# Tuning a minibinder against a helix-turn-helix regulator

The surface this binder covers is a patch of helices and connecting loops on a helix-turn-helix transcriptional regulator from Bacillaceae. It mixes positively charged and polar side chains with exposed backbone and a few nonpolar residues.

Target sequence: MTNETFKLIRLYTGLSQQGFAEKINVGKATVSMIEGGKRPITDNVKSKLASHFDLTDDFFVYLEKMKSISHINNTIK

Starting binder, 83 residues: SSFEDELEIEELYGLIDLLEDLVKQRSSEEEVDALENEVKERIRRLRRRNRNDEVLMSRIKPLEELLKEVEERLEEIEAEERS

The predicted pose of the binder on its target:
């Protein structure tokens, strides 16, 4: 799982960084540092995500599609 | 090697995540202190091994910042329990 995919999960839930941190039981600093690329996503964080969300193969396919579209849009001014 | 030290950094983030969990759930003081001390010692050794590697030292700095935030939270909880 990439740090960009982590952010897409949060955006899909519609939660703020603080709200998402509370939902998955991590510190807000952990969420902000992951999304800012300052720290890795550990197995502890991945486990907490899996316990609160159905992270199915179909879900990740959807996110990767949205990620591809986002990258194309970012490179076009 | 740089690869082994990068794995050490990733493992240390996992230990800090666990430490934060123990602090939030008000686990025993002994368990929290033991883990905190282990993390501090491993960071100290990691810094010493890499004192001349600016890239790796810059990757250790966010790790230390996260630990400091967890330690401040622990001190706040301990102060509350004394009052």

The binder meets this patch with helices 1 and 3. All structures and changes in binding here are computed, not measured. Each variant is built on, and compared with, the best design so far, called the reference.

## 1. Y13->M, D17->P, K24->F and E69->P

On binder helix 1, Y13 rests against target R39 and P40, and K24 hydrogen-bonds to the target's V26 backbone. Binder D17 forms a salt bridge with target R39, hydrogen-bonds to T42 and touches N44. On helix 3, E69 touches target A29.

The predicted outcome for engagement of the target is a large loss. No reliable bound arrangement emerges. Proline lacks the backbone NH that a helix needs, so the prolines are plausible culprits, but the four effects cannot be separated.

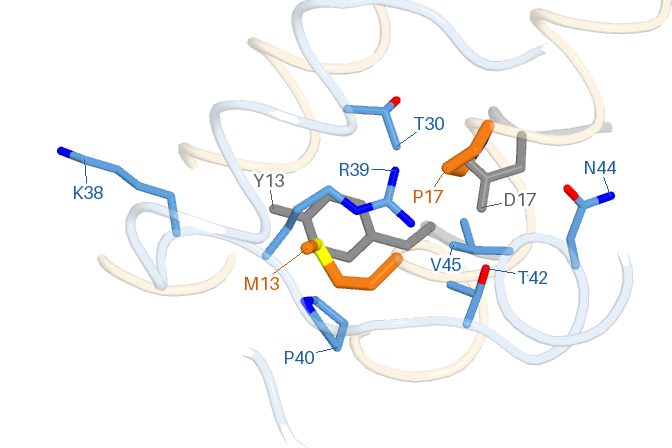
D17->P and Y13->M overlaid on the reference pose, with old side chains gray, new ones orange and target residues, including R39, P40 and T42, blue. These views use one predicted model apiece and draw its polar contacts as dashes; the discussion ignores those that don't recur across predictions.

## 2. D17->S and L66->H

Binder D17 contacts target R39, T42 and N44, while L66 on helix 3 lies against target M33 and R39.

The prediction for this pair: a much worse binder. The complex cannot be modelled with confidence. Serine gives up the negative charge and histidine makes a nonpolar contact more polar, so either could be responsible.

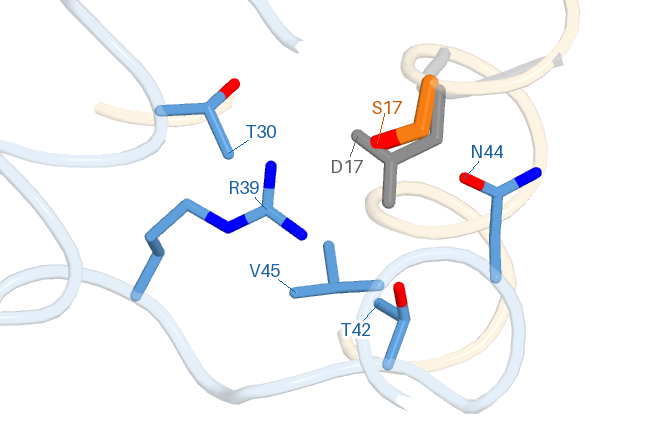
D17->S overlaid on the reference pose, near target R39, T42 and N44.

## 3. I9->V, Y13->W, E31->R and D53->S

Of these binder residues, only Y13 consistently touches the target, at R39 and P40. I9 is on helix 1, E31 on helix 2 and D53 in a loop.

This variant is expected to bind far more loosely, and its placement is uncertain. Tryptophan may be too bulky for the site, though the other substitutions could affect the binder's fold.

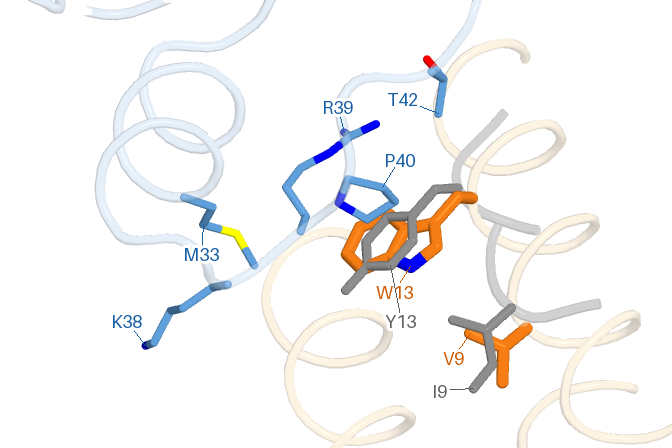
Y13->W and I9->V with target K38, R39 and P40.

## 4. D17->G

Binder D17, the partner of target R39, T42 and N44, now changes alone.

Computed affinity turns out much lower, with no dependable binding geometry. Glycine removes the side chain and tends to destabilize helices, and both effects probably matter. A change at this position is enough by itself to undo the modelled complex.

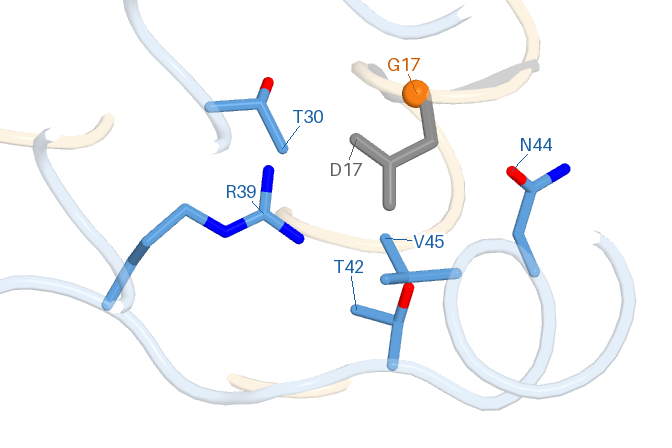
D17->G overlaid on the reference pose, beside target R39, T42 and N44.

## 5. Y13->F

This substitution removes the hydroxyl from the binder ring that lies against target R39 and P40.

In the prediction, it helps binding. F13 keeps the same partners, and binder P62 gains a contact with target M33. The ring apparently supplies the useful packing, and losing the hydroxyl may let the binder settle differently. This variant becomes the reference.

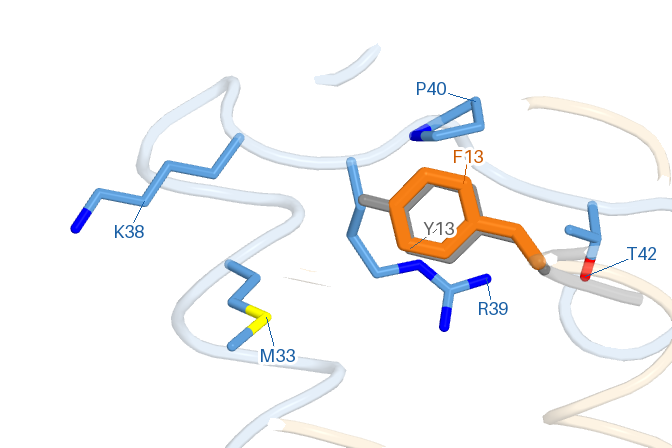
Y13->F with target M33, R39 and P40.

## 6. G14->S and D17->I

On binder helix 1, G14 only grazes target T42, while D17 hydrogen-bonds to it and pairs with target R39.

For target engagement, the modelled outcome is a severe loss. There is no trustworthy complex to inspect. Isoleucine can form neither of aspartate's polar interactions, which makes it the likelier cause given variant 4.

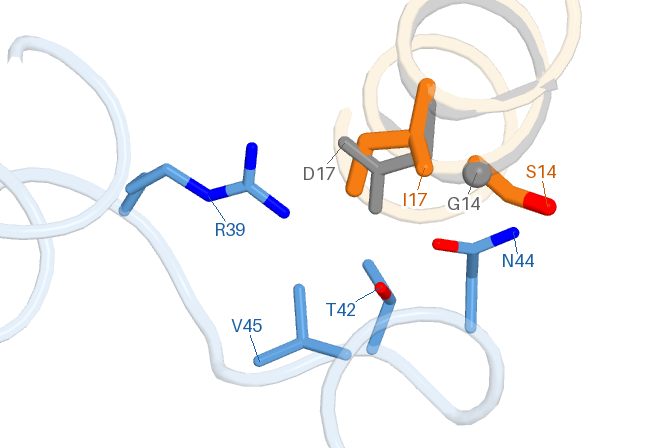
D17->I and G14->S overlaid on the reference pose, near target R39, T42 and N44.

## 7. D17->L and K24->L

Binder D17 holds its salt bridge to target R39. In the current reference, binder K24 hydrogen-bonds to the backbone of target N25 and sits near the similarly charged target K48.

The computed verdict on two leucines: a far worse binder, with no convincing docked position. Leucine suits helices well, so the missing polar interactions are a more likely explanation than helix damage.

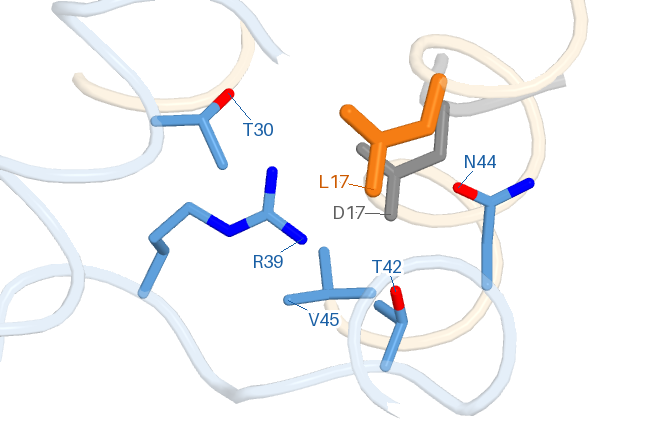
D17->L overlaid on the reference pose, with target R39, T42 and N44.

## 8. D21->N, P62->N, L66->K and E69->K

Binder D21 hydrogen-bonds to target N44 and forms a salt bridge with K48. On helix 3, P62 touches target M33 and K38, L66 meets target A29 and M33, and E69 brushes A29.

As for this combination, it is predicted to bind much more loosely, and its contacts cannot be assigned. Removing two acids and adding two lysines probably works against a positively charged target patch, although no single substitution can be blamed.

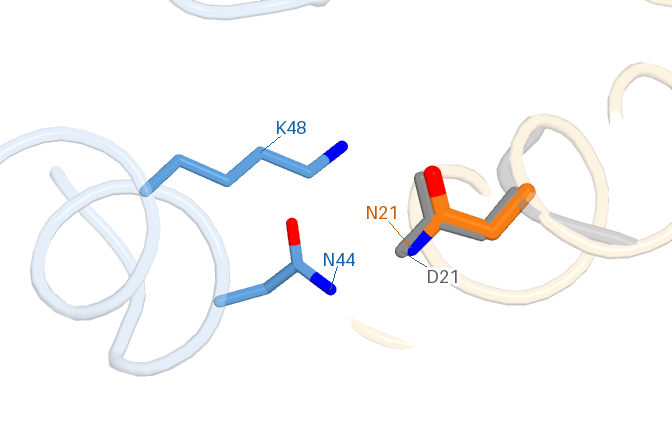
D21->N overlaid on the reference pose, beside target N44 and K48.

## 9. K24->R and E54->P

Binder K24 reaches the target's N25 backbone, close to target K48. E54, at the beginning of helix 3, has no lasting target contact.

Predicted affinity turns out higher. R24 keeps the hydrogen bond and adds packing against target N25 and V26, though it remains near K48. P54 stays off the interface. Arginine's broad, flat end may fit the loop better, and proline is often comfortable at the start of a helix. Either could contribute, and both enter the reference.

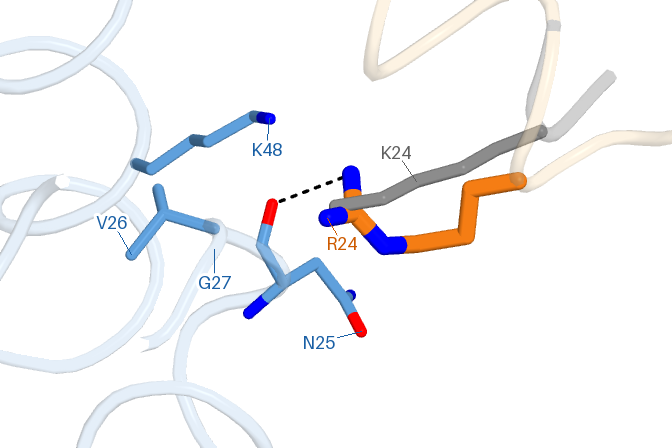
K24->R with target N25, V26, G27 and K48.

## 10. L18->D, E41->R, P62->Y and R73->M

Binder P62 touches target K38. L18, E41 and R73, on binder helices 1, 2 and 3 respectively, make no steady contact.

Together, these substitutions help modelled binding. D18 hydrogen-bonds to target N44, and Y62 lies against target M33 and K38, while R41 and M73 remain unengaged. Binder E20 now touches target V26 and hydrogen-bonds to the G27 backbone. Binder R24 adds a bond to the target's V26 backbone and is no longer close to K48.

The larger ring and the closer fit along the loop may explain the gain, but the credit belongs to the set. All four carry forward.

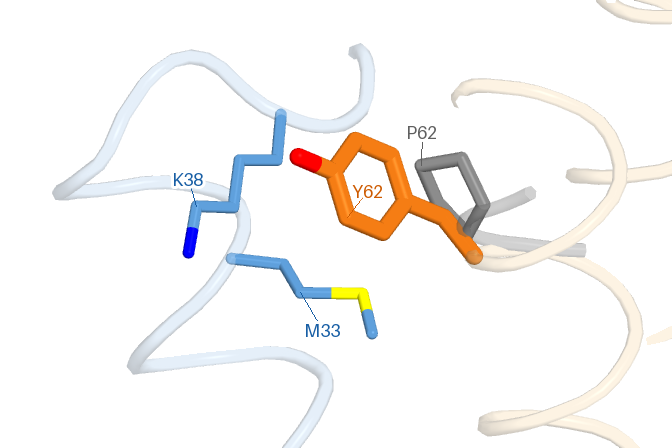
P62->Y with target M33 and K38.

## 11. E10->Y

Binder E10, on helix 1, rests against target P40.

The expected outcome for engagement is a loss. Y10 still touches P40, so the contacts do not explain the difference. One possibility is that the negative charge is useful near this basic surface. The reference keeps E10.

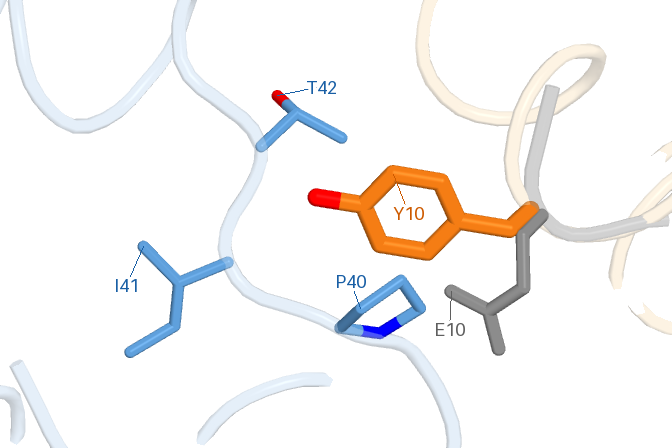
E10->Y with target P40, I41 and T42.

## 12. R44->E

This reverses a charge on binder helix 2, where R44 has no persistent contact with the target.

The prediction for the reversal: essentially no change in binding. E44 makes no steady contact either, and is probably too far away for its charge to matter. The reference stays as it is.

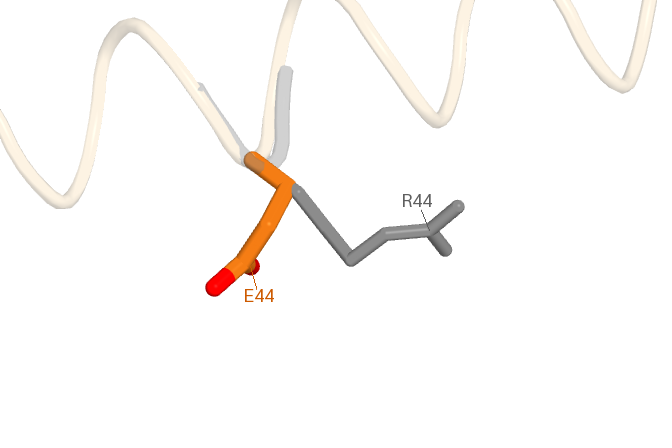
R44->E on the binder, with no target residue near enough to draw.

## 13. R44->E and R48->Q

The same reversal comes with a substitution one turn along binder helix 2. Neither arginine engages the target.

This variant is modelled to bind about as well as the reference. Neither new residue finds a partner, suggesting that a more negative binder gains little when the change lies away from the interface. Neither substitution is kept.

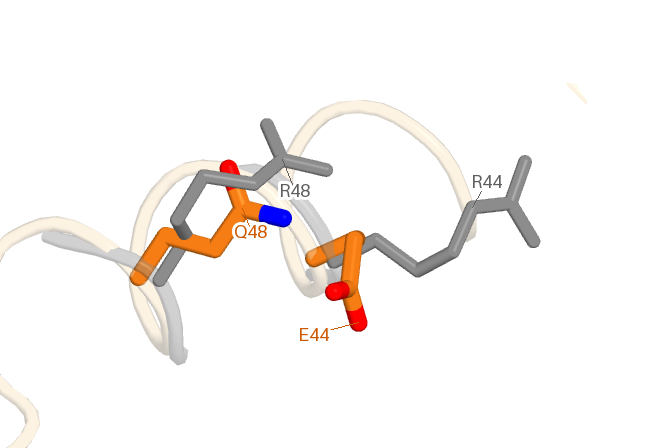
R44->E and R48->Q on the binder, with no target residue near enough to draw.

## 14. G14->L and D18->R

Binder G14 lies at the edge of contact with target T42, and D18 hydrogen-bonds to target N44.

Computed affinity comes out far lower, without a credible bound structure. Leucine may crowd T42, while arginine brings bulk and positive charge next to the binder's acidic contacts. Either might disturb the neighbouring D17.

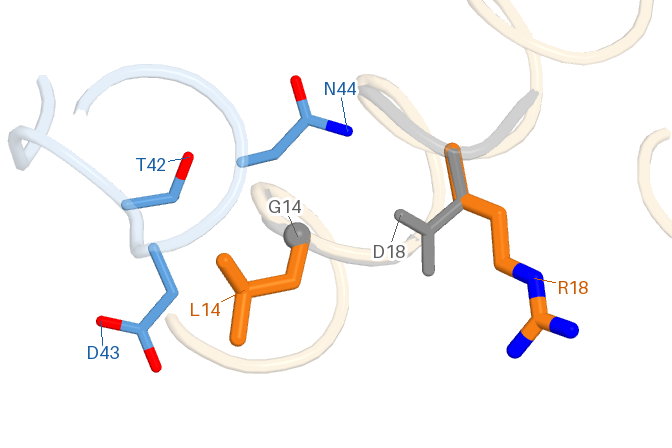
G14->L and D18->R overlaid on the reference pose, near target T42, D43 and N44.

## 15. G14->S

Binder G14, which only skims target T42, gains a small polar side chain.

The substitution neither helps nor hurts predicted binding appreciably, and is not kept. S14 also just skims T42. The hydrogen bond from binder D18 to target N44 disappears, so that bond seems dispensable. Serine's tolerance here also points to D17->I as the problem in variant 6, although the background differs.

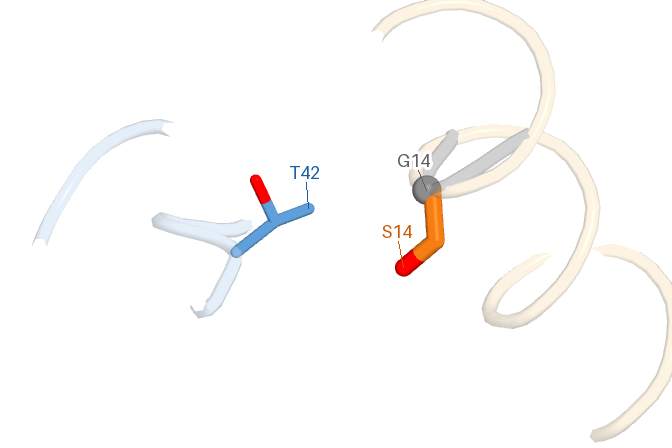
G14->S beside target T42.

## 16. F13->L, D18->G, E20->F and L66->E

Binder F13 lies against target R39 and P40, D18 bonds to target N44, and E20 engages target V26 and G27. Binder L66 contacts target A29, M33 and R39.

The predicted outcome for engagement is a heavy loss, leaving no well-defined complex. Losing an aromatic ring, removing hydrogen bonds and putting a charge into a largely nonpolar contact could all contribute. The reference is unchanged.

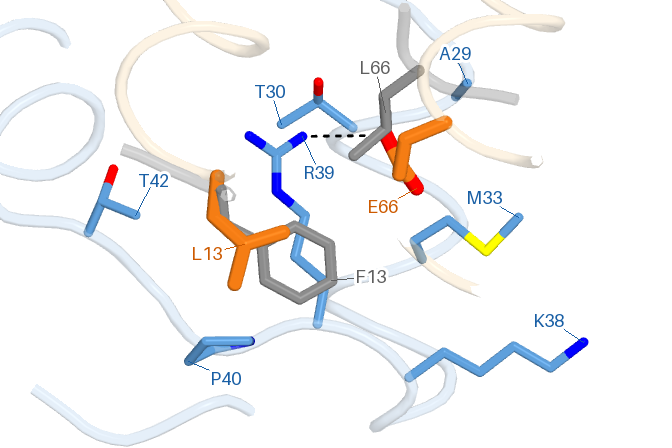
L66->E and F13->L with target A29, M33, R39 and P40.

## The resulting design

The best design is variant 10, predicted to bind far better than the start. It carries Y13->F, L18->D, K24->R, E41->R, E54->P, P62->Y and R73->M.

Final sequence: SSFEDELEIEELFGLIDDLEDLVRQRSSEEEVDALENEVKRRIRRLRRRNRNDPVLMSRIKYLEELLKEVEEMLEEIEAEERS

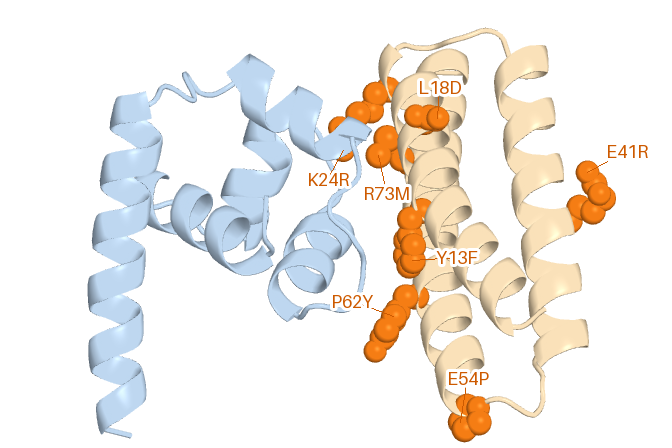
The whole final complex, with the target pale blue, the binder pale orange and side chains that differ from the start as orange spheres.

## What this target wants

The predictions favor acids on binder helix 1, placed to meet specific partners. D17 has the strongest support: it engages target R39, T42 and N44, and every variant replacing it fares far worse, including one with no other change. Binder D21 pairs with target K48, while binder E20 and R24 hydrogen-bond to the backbone of the target's N25 to G27 loop.

For packing, they favor phenylalanine over tyrosine at binder position 13, against target R39 and P40. On helix 3, the best design covers target M33 with aromatic Y62 and nonpolar L66, with binder E65 alongside and E69 reaching target G27 and K28. None of these helix 3 residues is tested alone.

The predictions argue against replacing binder D17 or putting tyrosine at position 10. More tentatively, since the evidence comes from combined substitutions, they disfavor prolines within the contacting stretches of helix, a charged or polar residue at 66, and bulk at 14 together with arginine at 18. Changing the charge at binder positions 44 and 48 brings no predicted benefit.